Student: Which surface of the target, a DUF306 domain-containing protein from Photobacterium, does this minibinder cover?
The target sequence is: MLASDAQMKKWFLFAVLLSLLGCDQPPKAGFTAKDLQQDWVLTKIDGRDLSQAESRSPIGLSLDSQFKATGFSGCNQFMGLAELKNGNQFRITAFVSTKMACIQNEIATIESVVVSSLQQWNTTALESNTLTLTTEQHVLTFVPEELHMPPAG
The starting binder is: ENPFEVYFKYKDFIYKEFEKQYGIKEDQVDSVLVARDEDGNYVFEFLRNGKMIAGAIIAKSEKNAKELKKELSKVADVKIVEFDGLYFLIIKPR

Computed backbone of the complex, before any changes:
Amino acid sequence: MLASDAQMKKWFLFAVLLSLLGCDQPPKAGFTAKDLQQDWVLTKIDGRDLSQAESRSPIGLSLDSQFKATGFSGCNQFMGLAELKNGNQFRITAFVSTKMACIQNEIATIESVVVSSLQQWNTTALESNTLTLTTEQHVLTFVPEELHMPPAG
Amino acid sequence: ENPFEVYFKYKDFIYKEFEKQYGIKEDQVDSVLVARDEDGNYVFEFLRNGKMIAGAIIAKSEKNAKELKKELSKVADVKIVEFDGLYFLIIKPR
Repeated sequence: MLASDAQMKKWFLFAVLLSLLGCDQPPKAGFTAKDLQQDWVLTKIDGRDLSQAESRSPIGLSLDSQFKATGFSGCNQFMGLAELKNGNQFRITAFVSTKMACIQNEIATIESVVVSSLQQWNTTALESNTLTLTTEQHVLTFVPEELHMPPAG
Repeated sequence: ENPFEVYFKYKDFIYKEFEKQYGIKEDQVDSVLVARDEDGNYVFEFLRNGKMIAGAIIAKSEKNAKELKKELSKVADVKIVEFDGLYFLIIKPR
């Protein structure tokens, strides 16, 4: 069927052009890796406020300009290599942590959630200076350390 | 020294020994626990899915390394390797 060659070429070029226009990199996130490169304090797990008064230090995560992660998970310090994929999928790899026992069960539970969630792929959202990291099991909510204020009281 | 700093300083040597001695590759490890014990040794536990698959200790002295090897050999394969003037125990649990 030779009569369709010019029309197939026209449709082929049109499909190729539409494919190029449909290749959306990176725009769904509304933020960049640089926006994440600061000091973060964990304020909520699954929408519930944390009791920071029971932890020796704020639970949190810091990302530097090389996307190296450091933090405190409740009982232990940790380090690793942060990864941001497709503009909104976040995890920490090469995870290294101290091995201190948690005396308080609530803090031990928080630490277990933080450590497990940070090593999984999280869907990442940054809105109004609030960072959320979402896995299938948990949502972690962080605010910038410079904006973190203890309750009046 | 901070155990994180010591770990990062020697991790490449430790992983080279894991592969040489036991065939354990770095990509089999998903997390590491680091500590300095009461005797001043640096202790590193290499985990996969929450289970220790390898270990390393930087002993404070050769005498201490030999004492640790004697105890740990009850439950693990242990090799002492000298590197950078330090005594490393390279450990695979049985």

Tutor: Mainly two stretches of target strand, Q77 to G80 and F95 to T98, with the loop residue K99. The binder's first helix brings F4, Y7 and F8 against them, its first strand runs alongside at S31 to V34, and its E45 reaches target K99. Every structure and every effect on binding here comes from computation, not experiment.

Student: Do Y7→L and L33→S undermine what the starting design already does well?

Tutor: Yes, they are predicted to undermine it badly. Binder Y7 rests on target V96 and binder L33 on target K99, but the variant has no reliable placement. Both mutations shrink a side chain, so lost packing is plausible, though neither can be blamed individually.

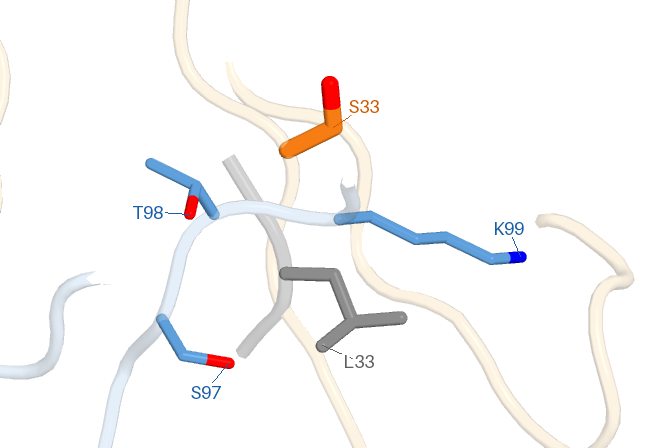
L33→S beside target S97, T98 and K99, with the old side chain gray, the new one orange and target residues blue. Only one of the repeated predictions is pictured each time, with dashes for its possible hydrogen bonds; a bond that most other predictions lack is treated as absent in the text.

Student: Is the variant with S31→K and V32→I a poorer binder?

Tutor: Yes, far poorer in the prediction. Binder S31 touches target F95, while V32 lies against target V96 and makes backbone hydrogen bonds with target F95 and S97. The variant's position is uncertain; extra bulk at either site may disturb that strand pairing.

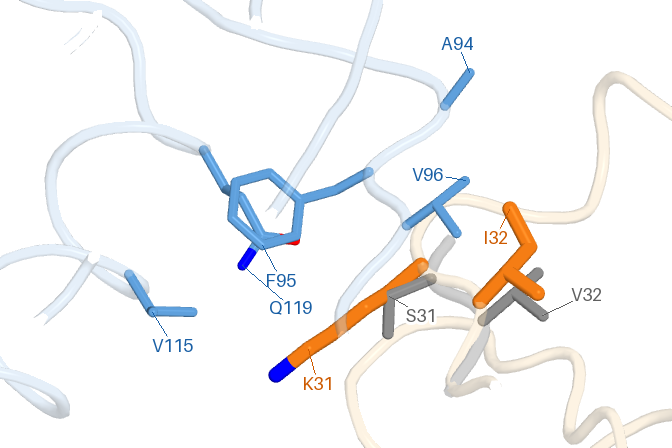
V32→I and S31→K with target A94, F95, V96, V115 and Q119.

Student: Estimate whether V32→E with L33→Q improves, impairs or maintains binding.

Tutor: It likely impairs it severely, and no dependable complex emerges. Polar side chains replace the nonpolar ones that meet target V96 and K99. Burying a charge against valine would be costly, but the two effects cannot be separated.

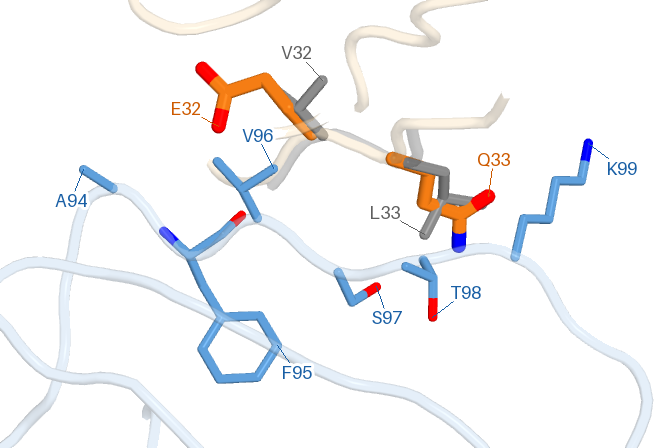
V32→E and L33→Q along target A94 to K99.

Student: Does F4→S reduce how well the binder holds on?

Tutor: Yes, the predicted hold is greatly reduced. The ring of binder F4 spans both target strands, touching Q77, F78, M79, V96, S97 and T98. Serine is too small to cover that patch, which probably explains why the variant finds no convincing position.

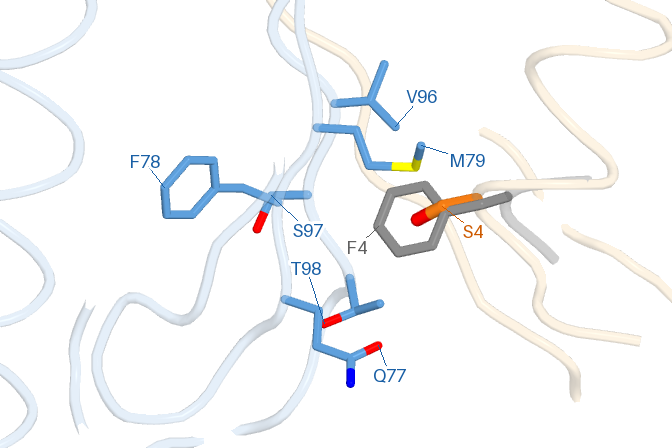
F4→S facing target Q77 to M79 and V96 to T98.

Student: Tell me what F8→Y does to affinity.

Tutor: It raises predicted affinity, and this variant becomes the running best. Binder F8 sits against target M79; the tyrosine only grazes target M79 and V96. It keeps the aromatic ring and adds a hydroxyl, but the contacts do not explain the gain.

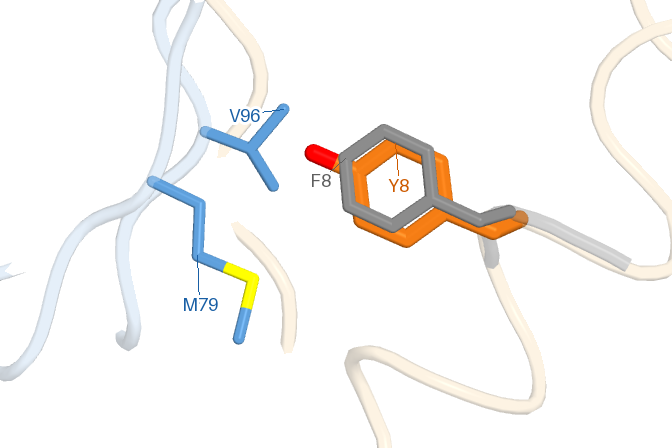
F8→Y near target M79 and V96.

Student: How would Y7→L with V34→I change engagement with the target?

Tutor: It sharply weakens predicted engagement. Binder L7 still touches target V96. I34 keeps the valine's contacts with target V96 and T98 and its backbone bond to S97, adding another to K99. Yet the binder shifts, and its F4 loses target S97. One or both new shapes may seat it less well.

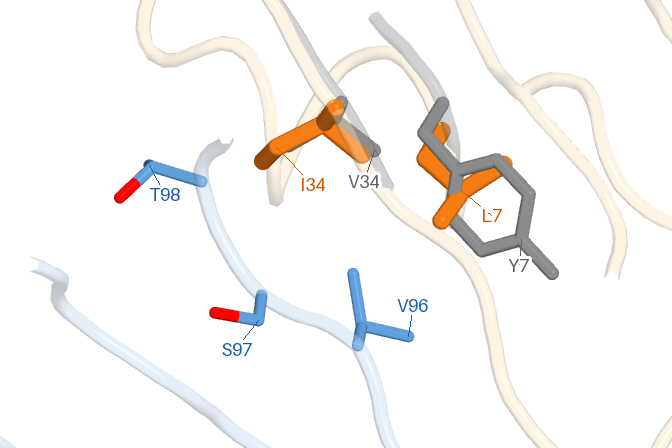
V34→I and Y7→L with target V96, S97 and T98.

Student: Does V34→S undermine what the running best does well?

Tutor: Yes, heavily, by the prediction, and the variant cannot be placed with confidence. Serine could still make the backbone bond to target S97, but it offers little to replace the valine's nonpolar contact with target V96 and T98.

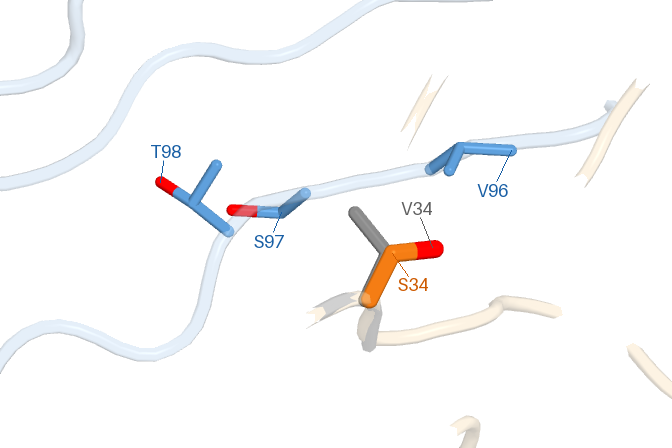
V34→S, laid onto the earlier design's pose, with target V96, S97 and T98.

Student: Is the variant with F4→Y and L33→I a poorer binder than the running best?

Tutor: Yes, it is expected to be much poorer, with no trustworthy docked structure. A hydroxyl might crowd the patch under binder F4, or isoleucine's branching might fit poorly against target K99. The pair leaves that open.

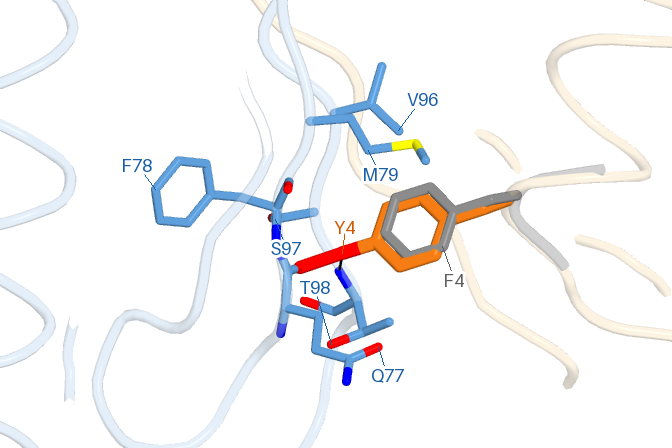
F4→Y facing target Q77 to M79 and V96 to T98.

Student: Estimate what L33→V alone does to binding.

Tutor: It likely impairs it. Valine still touches target K99, as leucine does, but binder E45 loses its packing against that lysine. Perhaps the longer leucine holds the lysine's hydrocarbon stem where the glutamate can lie against it.

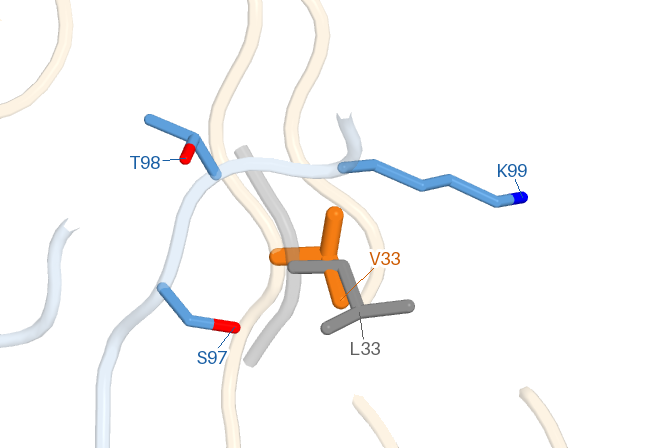
L33→V beside target S97, T98 and K99.

Student: Does V34→T loosen the binder's hold?

Tutor: Yes, the modelled hold is greatly reduced. Threonine keeps the backbone bond to target S97, adds one to target K99, and hydrogen-bonds through its side chain to the S97 backbone. However, the valine's packing on target V96 and T98 disappears. The two side chains have nearly the same shape, so nonpolar contact appears to be worth more here than extra hydrogen bonds.

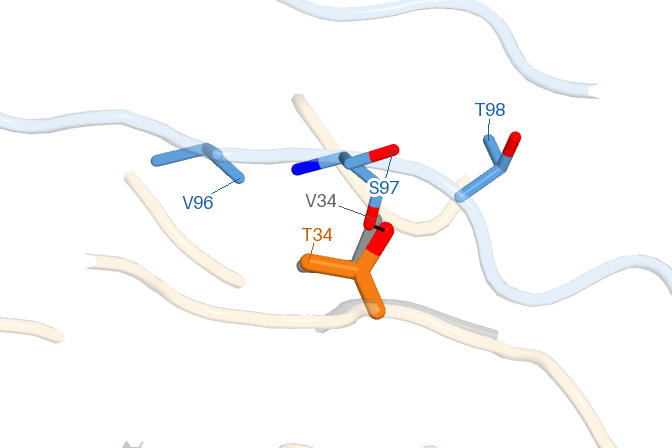
V34→T with target V96, S97 and T98.

Student: Tell me what V34→L with M52→E does to affinity.

Tutor: It raises computed affinity, and both mutations join Y8 in the running best. Binder L34 keeps target V96 and the backbone bond to S97, gives up T98, and gains a backbone bond to K99. That bond also forms with isoleucine and threonine, so it is hardly the whole explanation. Binder position 52, on the third strand, has no lasting target contact before or after. Leucine may fit better, but neither mutation can take sole credit.

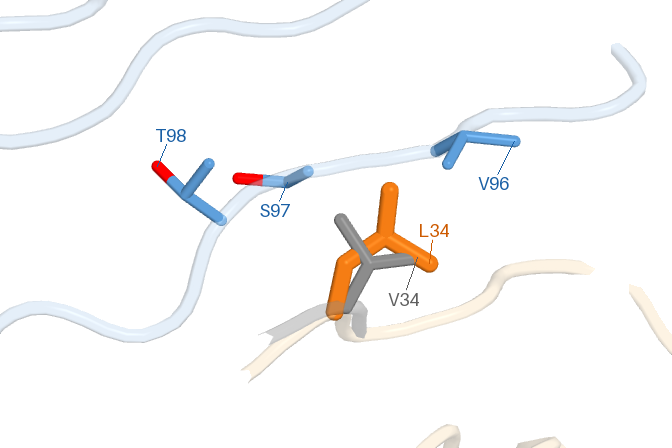
V34→L with target V96, S97 and T98.

Student: How would F18→L change engagement?

Tutor: It leaves predicted engagement about the same, so it is not carried forward. Neither side chain at this position in the binder's first helix stays in touch with the target. Binder D30 gains a backbone bond to target F95, without evident benefit.

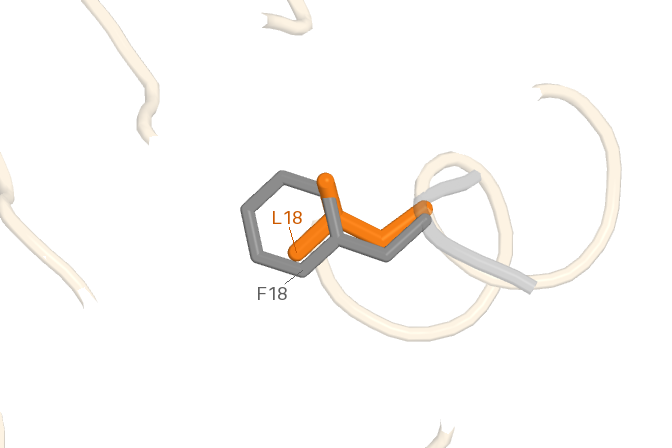
F18→L, with no target residue close enough to be drawn.

Student: Do V32→Y and L34→S undermine the running best?

Tutor: Yes, the prediction drops steeply and the binder's placement is unresolved. Binder V32 and L34 both meet target V96 and pair with the target's backbone. Tyrosine may be too bulky and serine too small; serine at 34 is already unfavorable alone, in an earlier design.

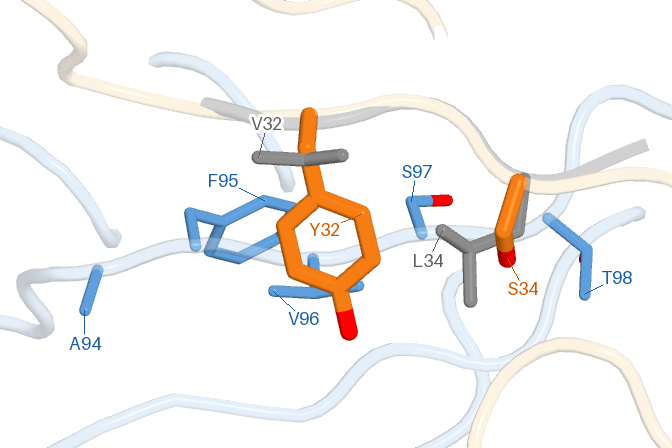
V32→Y and L34→S, laid onto the earlier design's pose, along target A94 to T98.

Student: Is the L34→Y variant a poorer binder?

Tutor: Yes, far poorer as computed, with no credible bound arrangement. Binder L34 fits against target V96 while its backbone bonds to target S97 and K99. A large, rigid ring may not fit without pushing the strands apart.

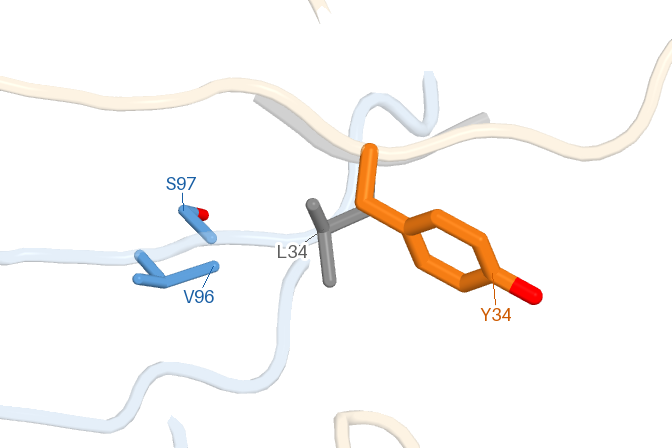
L34→Y beside target V96 and S97.

Student: Estimate whether E19→S with D27→E improves, impairs or maintains binding.

Tutor: It likely maintains it, and the running best stays as it is. Binder position 19 is in the first helix and 27 in a loop. Neither has a persistent target contact before or after, consistent with so little change.

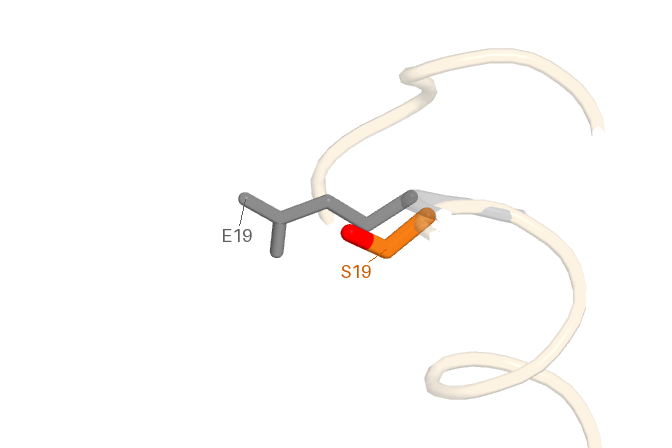
E19→S, with no target residue near enough to be shown.

Student: Does Y8→D reduce the binder's hold?

Tutor: Yes, the expected hold is much reduced. In the running best, binder Y8 lies against target M79, while aspartate keeps no regular contact with the target. A short, charged side chain is a poor partner for methionine's nonpolar surface.

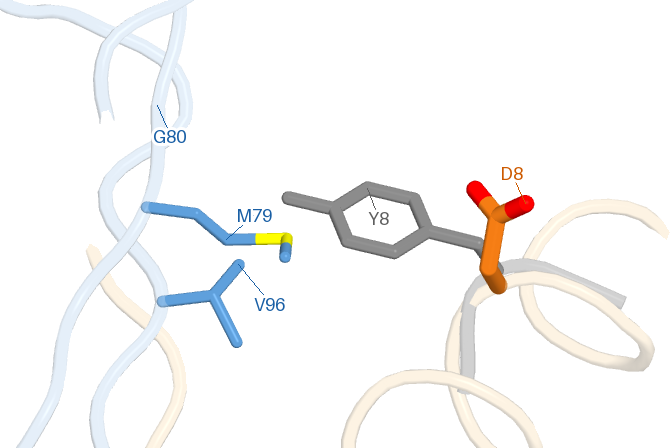
Y8→D near target M79, G80 and V96.

Student: Tell me what Y8→V does to affinity.

Tutor: It lowers predicted affinity a great deal. Valine still touches target M79, and binder D30 gains a backbone bond to target F95, so the contacts alone do not account for the loss. Valine has less surface than a ring and is less suited to a helix; either could matter.

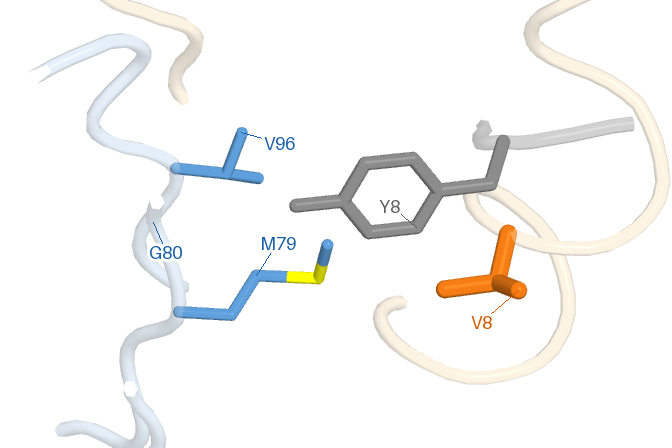
Y8→V near target M79, G80 and V96.

Student: How would F4→I with E45→Q change engagement?

Tutor: It greatly weakens modelled engagement. Binder I4 keeps target Q77, M79 and T98 but loses F78, V96 and S97. On the binder's second strand, Q45 makes a hydrogen bond to target K99 in place of the glutamate's salt bridge and packing. Binder D30 again bonds to the backbone of target F95. Reduced coverage and the lost charge pair could both contribute.

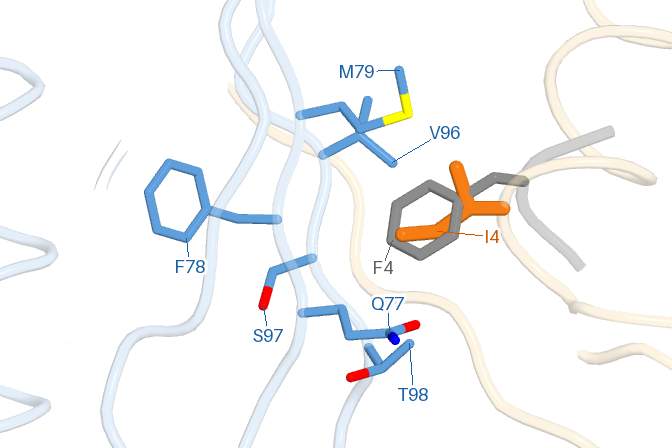
F4→I facing target Q77 to M79 and V96 to T98.

Student: Which design is best overall?

Tutor: The one carrying F8→Y, V34→L and M52→E. It is predicted to bind far better than the starting design, and its interface is modelled with confidence.
Its sequence is: ENPFEVYYKYKDFIYKEFEKQYGIKEDQVDSVLLARDEDGNYVFEFLRNGKEIAGAIIAKSEKNAKELKKELSKVADVKIVEFDGLYFLIIKPR

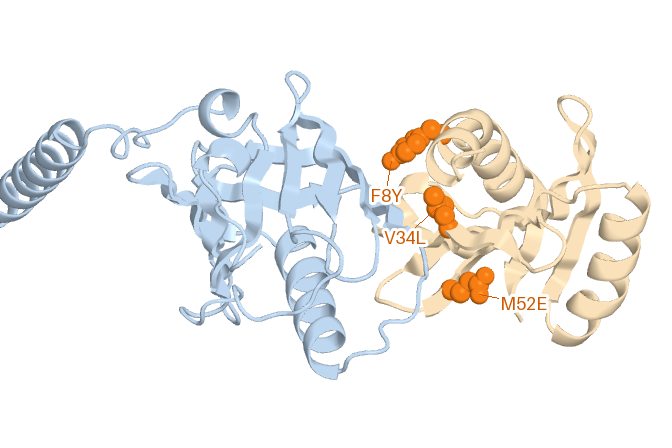
The whole final complex, with the target pale blue, the binder pale orange and side chains that differ from the start as orange spheres.

Student: So what does this target want from a binder?

Tutor: The predictions favor a strand paired with the target's backbone from F95 to K99, beside a helix that covers M79 and V96 with aromatic rings. On that helix, they favor phenylalanine at binder position 4, spanning both target strands, and a ring at 8, preferably tyrosine. On the binder's strand, they favor a medium-sized nonpolar side chain at 34 against target V96, with leucine in the best design. Target K99 seems best served by binder L33 along its stem and E45 opposite its charge. Binder Y7, S31 and V32 are worth keeping, although they, like E45, change only in paired mutations.

The predictions disfavor serine at binder position 4, aspartate or valine at 8, valine at 33, and serine, threonine or tyrosine at 34. Above all, they argue against giving up well-fitted nonpolar contact for extra hydrogen bonds.